A site built from β-strands and their connecting loops, with hydrophobic side chains interspersed among charged and polar ones, poses a problem of balance. A binder has to cover nonpolar surface while compensating any polar groups that it removes from water. The target here, a DUF4488 domain-containing protein from Bacteroidales, presented such a surface to a helical minibinder of 83 residues.

Target sequence: MMKKFLMLFAFILGATTISAQSVKKADLVGTWQLCNMIDGMLDSSPEIKRAPYLKVFSPGGALTNLMISKEGDVFLTMEGTYEKKSDSSYVEHIKKLLVSSAMDGVDNLMKYEFLNENLMVITFQIVDENGEKMNCQEVWERVSMPSRK

Starting binder sequence: LLELIKKVFGEGEDPNSKKARDIAKRADEVVKEVPDEALDRAIFVLLVFAGDSDDPEEAKEYLDQAEELLKKMEKIKEKKKKQ

In silico complex, binder last:
Amino acid sequence: MMKKFLMLFAFILGATTISAQSVKKADLVGTWQLCNMIDGMLDSSPEIKRAPYLKVFSPGGALTNLMISKEGDVFLTMEGTYEKKSDSSYVEHIKKLLVSSAMDGVDNLMKYEFLNENLMVITFQIVDENGEKMNCQEVWERVSMPSRK
Amino acid sequence: LLELIKKVFGEGEDPNSKKARDIAKRADEVVKEVPDEALDRAIFVLLVFAGDSDDPEEAKEYLDQAEELLKKMEKIKEKKKKQ
């Protein structure tokens, strides 16, 4: 039976103090573009495809969604806020959803996982009338400034 | 939803475009009685991927998944009526 273990730098135990706070952690803050699911751990098509749909997490807690039409028009599709609850969850507070006012004021618990600093999976559950749960997954790719060269 | 999907698919008469608009229209109607952001969001995302697909068979697969989710919303609505 194989045991997995993480190497952890010891504090203070007769050695130089090493800060555990240097653990690199990806951040929700930023602009993300919806894409296809990744093959393997997350069902995906053979091709990775980006959709014209963006999600923006602002440092102050604002959360907005944008869509880009074929003609190049940009629309706000959701306005609201988010509140990080853990390293793997946040609550989405919908203030206004363009397609339906019935969703205004709805709070959703969202689970997330960073596959790397630029790729995130959001998981949420759909529950049908019989109480059966189905997981839905979305893949989001961080939008960043491209290299000038 | 229907108005956004018209912008994504256009007003085309091909089977996939018609099905996408039908799904969007039905989703708009059911969400008024059974608000479910998770289901509505999942349907919307699938319709966006279908509209962005260049392969009609790939688009149909997304549309079939979207319709499956829509039927779950419609069943919740029917259960609510039965009390």

All structures and binding effects described here were computed, and none was measured. Each mutant carried one replacement in the binder and was compared with the reference, the best design up to that point, beginning with the starting sequence.

## Mutant 1: F49Y

F49Y was predicted to be neutral for binding. The replacement added a hydroxyl group to an aromatic ring in helix 3. Neither the starting design nor the mutant could be placed reliably on the target, so their contacts could not be compared. Phe49 was kept.

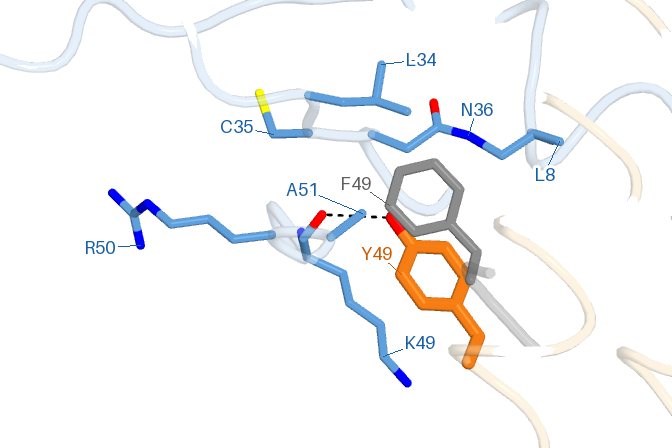
F49Y near target Leu34, Cys35, Asn36 and Ala51, with the old side chain in gray, the new one in orange and target residues in blue. In every panel, a dashed line is a polar contact in that particular model; the text follows the consensus of the predictions, so the two can differ.

## Mutant 2: P35W

Predicted affinity was lower with P35W, which exchanged a rigid loop proline for a bulky aromatic residue. The binding geometry remained uncertain and offered no explanation. The starting design stayed the reference.

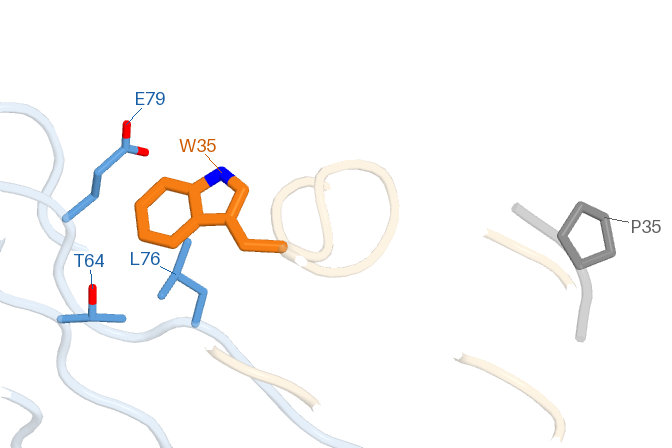
P35W, with the old binder superimposed on the new pose, near target Thr64, Leu76 and Glu79.

## Mutant 3: V45N

V45N, in helix 3, was predicted to improve binding. The binder now adopted a defined position, in which its Asn45 formed a hydrogen bond to Glu138 on a target strand. An amide can donate a hydrogen bond to a carboxylate, which valine's side chain cannot, and this pairing may have helped to orient the helix. The mutant became the reference.

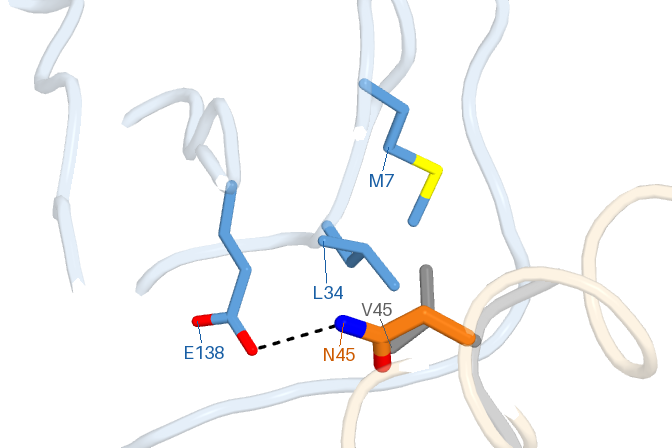
V45N beside target Met7, Leu34 and Glu138.

## Mutant 4: L1A

L1A left predicted affinity essentially unchanged. At the binder's N-terminus, Leu1 had rested against target Val99 and shared a main-chain hydrogen bond with it, whereas alanine only grazed that residue. This terminal contact apparently contributed little. The replacement was not carried forward.

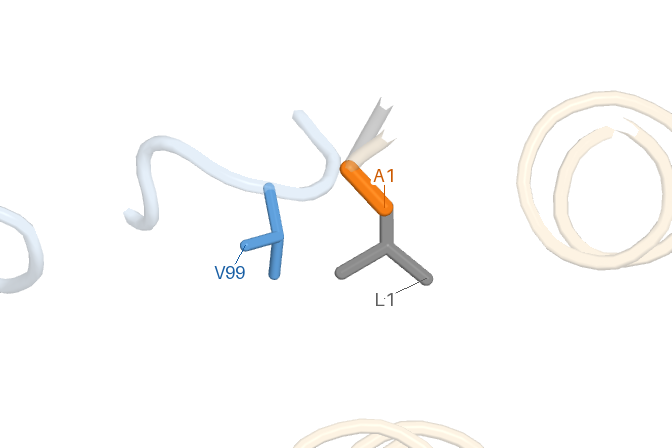
L1A next to target Val99.

## Mutant 5: A38D

A38D was predicted to weaken binding. Ala38, in binder helix 3, had lain against target Phe124 and Ile126, and aspartate kept only the Phe124 contact. Although binder Leu69 now reached Ile126, placing a carboxylate against nonpolar side chains probably carried a desolvation cost. The reference was retained.

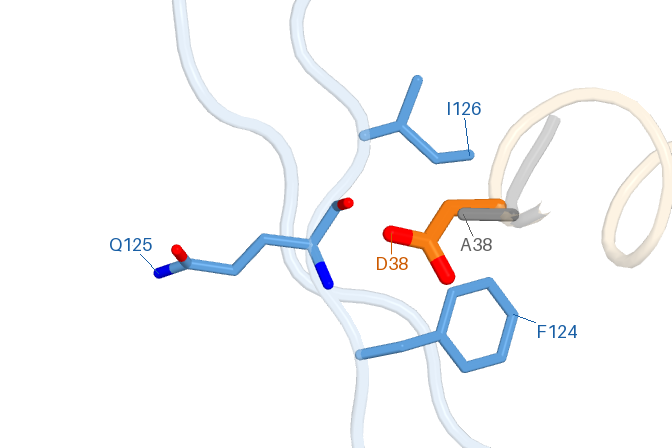
A38D facing target Phe124, Gln125 and Ile126.

## Mutant 6: A38L

A38L was predicted to strengthen binding greatly. Leucine preserved alanine's contact with target Phe124 and reached Asn108 in place of Ile126, suggesting that a longer nonpolar side chain filled this space better.

The surrounding interface also adjusted. Binder Val31 and Asp40 met target Met103, and binder Pro35 met target Ala102, while some contacts elsewhere disappeared, including the main-chain hydrogen bond of binder Leu1. Part of the gain may therefore have come from a change in seating. The reference now carried V45N+A38L.

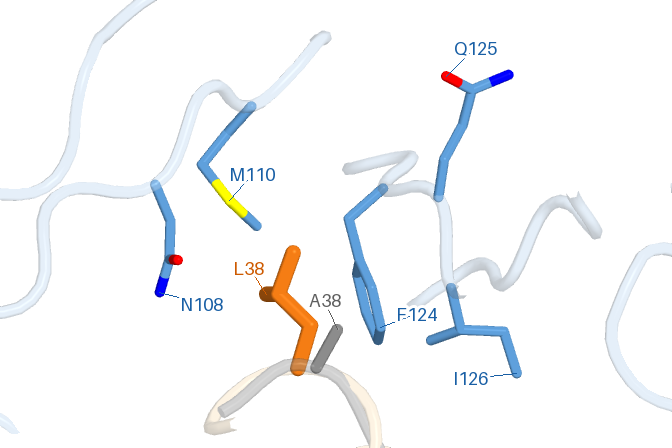
A38L among target Asn108, Met110, Phe124 and Ile126.

## Mutant 7: D36I

D36I was predicted to be strongly deleterious. Asp36, in the binder loop before helix 3, had only brushed target Met103, and isoleucine made no persistent contact. Nearby, however, binder Val31 and Pro35 parted from target Met103 and Ala102, respectively. Aspartate often stabilizes turns and helix starts, so the replacement may have disturbed the loop that positioned those residues. Asp36 was kept.

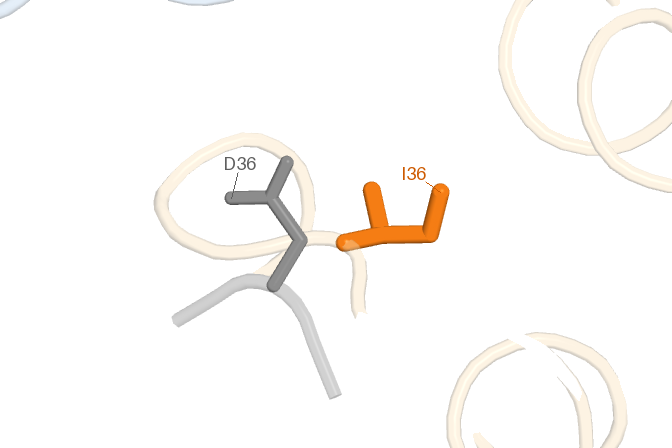
D36I, with no target residue close enough to be drawn.

## Mutant 8: N45H

N45H was predicted to impair binding. Histidine maintained the hydrogen bond to target Glu138 and added packing against Glu138 and Leu34. Elsewhere, binder Leu1 and Asp52 lost packing contacts, and the salt bridge from binder Asp54 to target Lys49 opened. The larger ring may have displaced the binder enough to outweigh its local gains. Asn45 stayed in the reference.

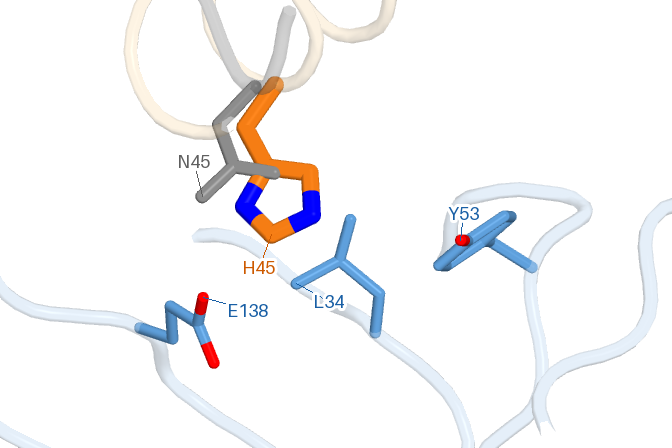
N45H beside target Leu34, Tyr53 and Glu138.

## Mutant 9: L39F

Predicted affinity was about the same with L39F. Both side chains leaned on target Ile126 from helix 3, and the aromatic ring found no additional partner. A new contact between binder Leu38 and target Met110 brought no evident advantage, and the reference did not change.

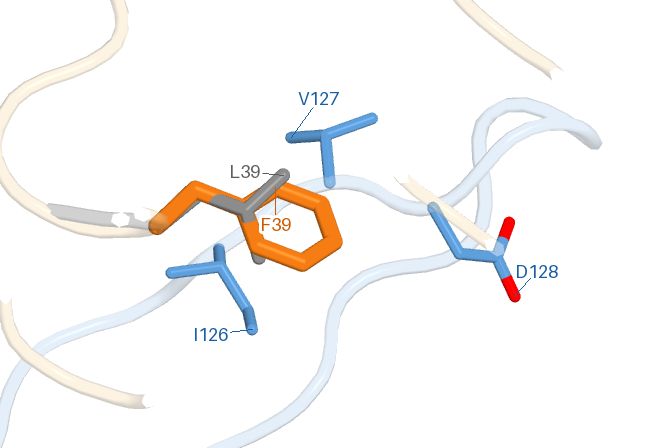
L39F alongside target Ile126, Val127 and Asp128.

## Mutant 10: D40F

The helix 3 replacement D40F was predicted to be neutral. Phenylalanine retained aspartate's contact with target Met103 and extended to Val99. Meanwhile, the main-chain hydrogen bond between binder Lys7 and target Lys70 was lost, as was the salt bridge of binder Asp54. These changes may have cancelled out, and Asp40 was kept.

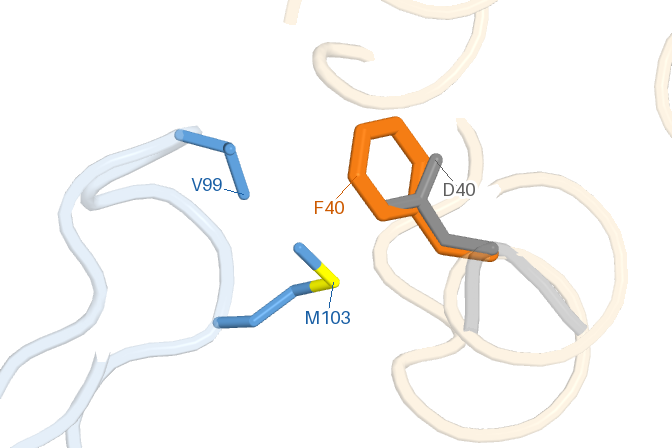
D40F near target Val99 and Met103.

## Mutant 11: L38I

With L38I, predicted affinity was much lower. Isoleucine touched target Asn108 and Phe124, as leucine had, and also Ile126. However, binder Arg41 came away from Phe124, binder Pro35 left target Ala102, and binder Lys7 lost its main-chain hydrogen bond.

The two isomers are similarly hydrophobic, so shape was the likelier cause. Isoleucine branches next to the backbone, which may have altered how helix 3 sat on the strands. Leu38 was retained.

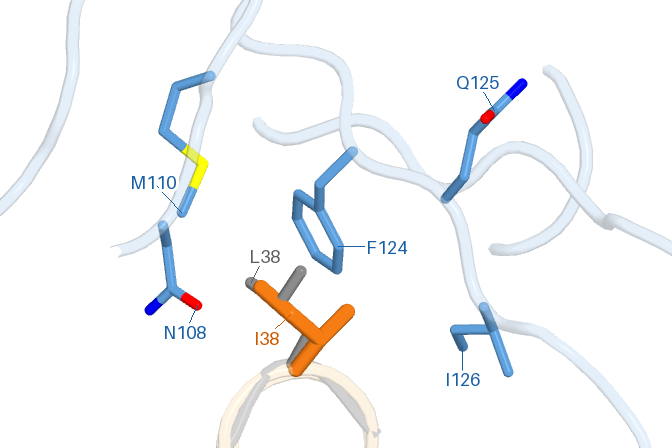
L38I among target Asn108, Met110, Phe124 and Ile126.

## Mutant 12: V8E

V8E was predicted to impair binding severely. Val8, in binder helix 1, had nestled against target Pro52 and Met67, but the glutamate mutant had no well-defined binding mode. A charge was probably poorly tolerated on this nonpolar patch. The mutant was set aside.

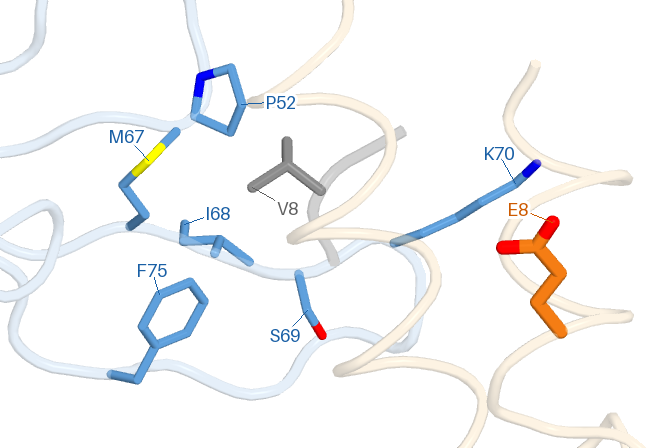
V8E, superimposed on the reference pose, near target Pro52, Met67 and Phe75.

## Mutant 13: N45K

N45K was predicted to weaken binding markedly. Lysine replaced the hydrogen bond to target Glu138 with a salt bridge and lay against Leu34 and Tyr53. The binder shifted, gaining contacts along helix 3 while its Leu1 and Leu4 left target Val99 and its Lys7 lost the bond to target Lys70. The charge was complementary, but the long side chain apparently required a less favorable placement. The reference stood.

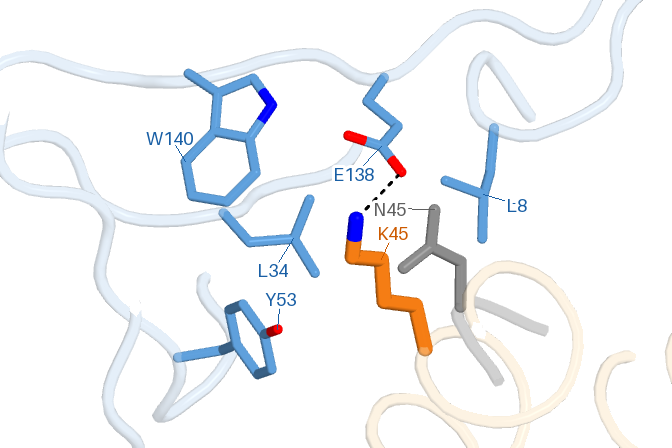
N45K beside target Leu34, Tyr53, Glu138 and Trp140.

## Mutant 14: N45A

Predicted affinity fell sharply with N45A. A methyl side chain could not reproduce the hydrogen bond to target Glu138, and the binder's position became uncertain. This was consistent with an anchoring role for Asn45, which was kept.

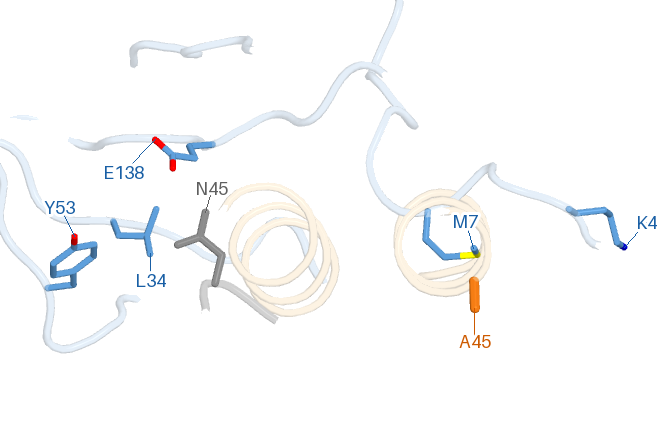
N45A, superimposed on the reference pose, near target Leu34, Tyr53 and Glu138.

## Mutant 15: N45V

N45V, which restored the starting residue, was predicted to be highly deleterious. Valine touched target Leu34 but gave up the hydrogen bond to Glu138, and binder Asp52 and Asp54 lost contacts with target Ala51 and Lys49, respectively. The amide thus appeared to matter even with binder Leu38 present. The reversion was not adopted.

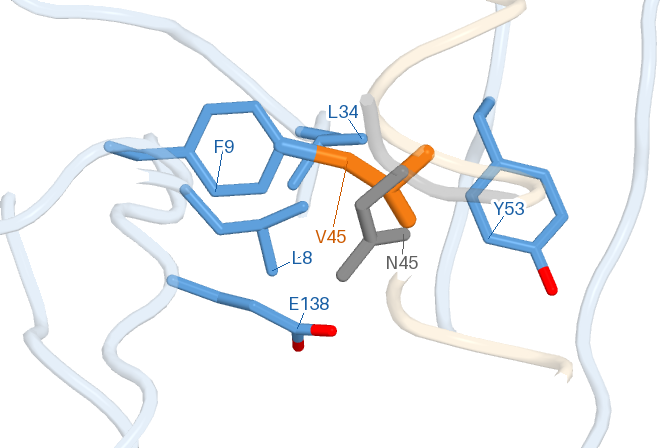
N45V beside target Leu34, Tyr53 and Glu138.

## Mutant 16: E68K

The charge reversal E68K, in helix 4, was predicted to impair binding. Neither side chain had a lasting contact with the target. Binder Asp52 lost its contact with target Ala51, but a potentially repulsive approach of binder Glu37 to target Glu92 also disappeared. The contacts did not clearly explain the result, and Glu68 was retained.

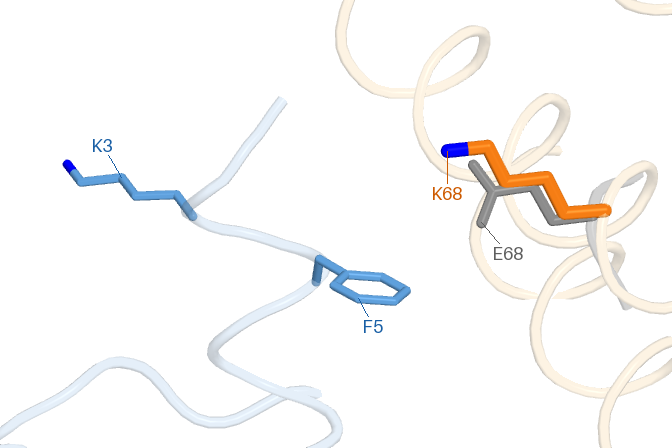
E68K with target Lys3 and Phe5.

## Mutant 17: D52L

D52L was predicted to be beneficial. Asp52, in binder helix 3, had made a backbone hydrogen bond to target Lys49 and touched Ala51. Leucine kept only the Ala51 contact, and the salt bridge between binder Asp54 and target Lys49 was also lost.

The contacts alone did not account for the gain. Leucine may have been easier to bury against alanine than a carboxylate was, or it may have stabilized the helix. This mutant became the reference.

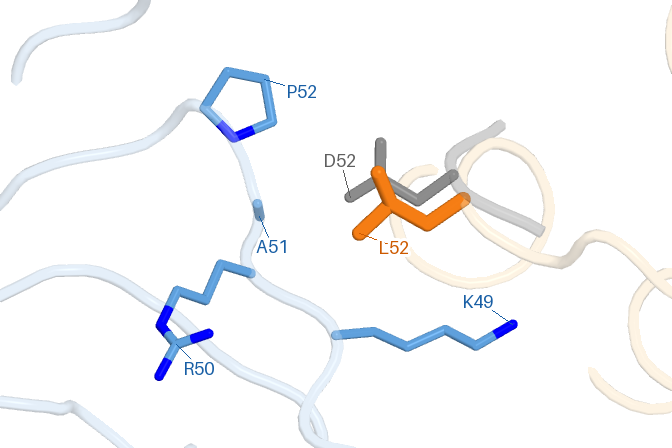
D52L beside target Lys49, Arg50, Ala51 and Pro52.

## The resulting design

The best design carried V45N+A38L+D52L. Its predicted affinity was far higher than that of the starting design, and its modelled interface was well defined.

Final binder sequence: LLELIKKVFGEGEDPNSKKARDIAKRADEVVKEVPDELLDRAIFNLLVFAGLSDDPEEAKEYLDQAEELLKKMEKIKEKKKKQ

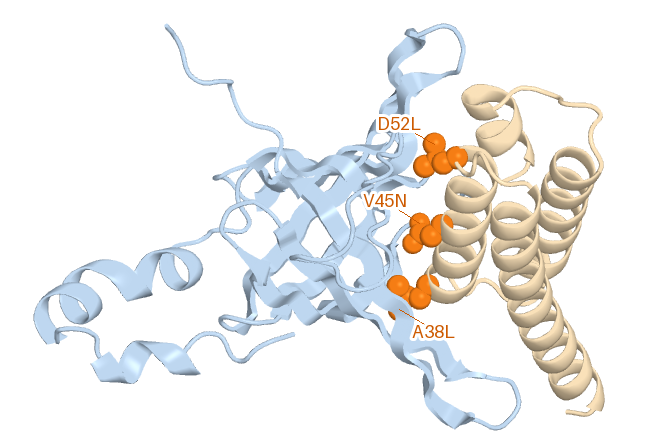
The whole final complex, with the target in pale blue, the binder in pale orange and the side chains introduced by V45N+A38L+D52L as orange spheres.

## What the predictions favored

Binder helix 3 formed the center of the modelled interface. Its Glu37 hydrogen-bonded to target Asn108, its Arg41 formed salt bridges with target Glu92 and Glu138, its Phe44 covered target Tyr53 and Met67, and its Phe49 lay along target Leu34 to Asn36. From helix 4, binder Leu69 met target Ile126, while binder Lys72 and Lys75 paired with target Glu129. The individual contributions of these contacts were not established.

The clearest preferences concerned shape as well as polarity. At binder position 38, the predictions favored leucine against target Phe124 and Asn108 over small alanine, charged aspartate or β-branched isoleucine. At position 45, they favored asparagine, a compact hydrogen-bond donor to target Glu138. Alanine and valine lacked that bond, while histidine and lysine reached Glu138 but seemed too large. They also favored nonpolar over acidic residues at two other binder positions, with Val8 against target Pro52 and Met67, and Leu52 against target Ala51.

Aromatic bulk at binder positions 39 and 40 brought no predicted benefit, and binder Asp36 and Glu68 were better kept than changed to isoleucine and lysine, despite little or no direct contact. Overall, the predictions favored keeping Leu38 and Asn45 together, avoiding carboxylates against the target's nonpolar patches, and avoiding side chains that add local contacts at the expense of the wider fit.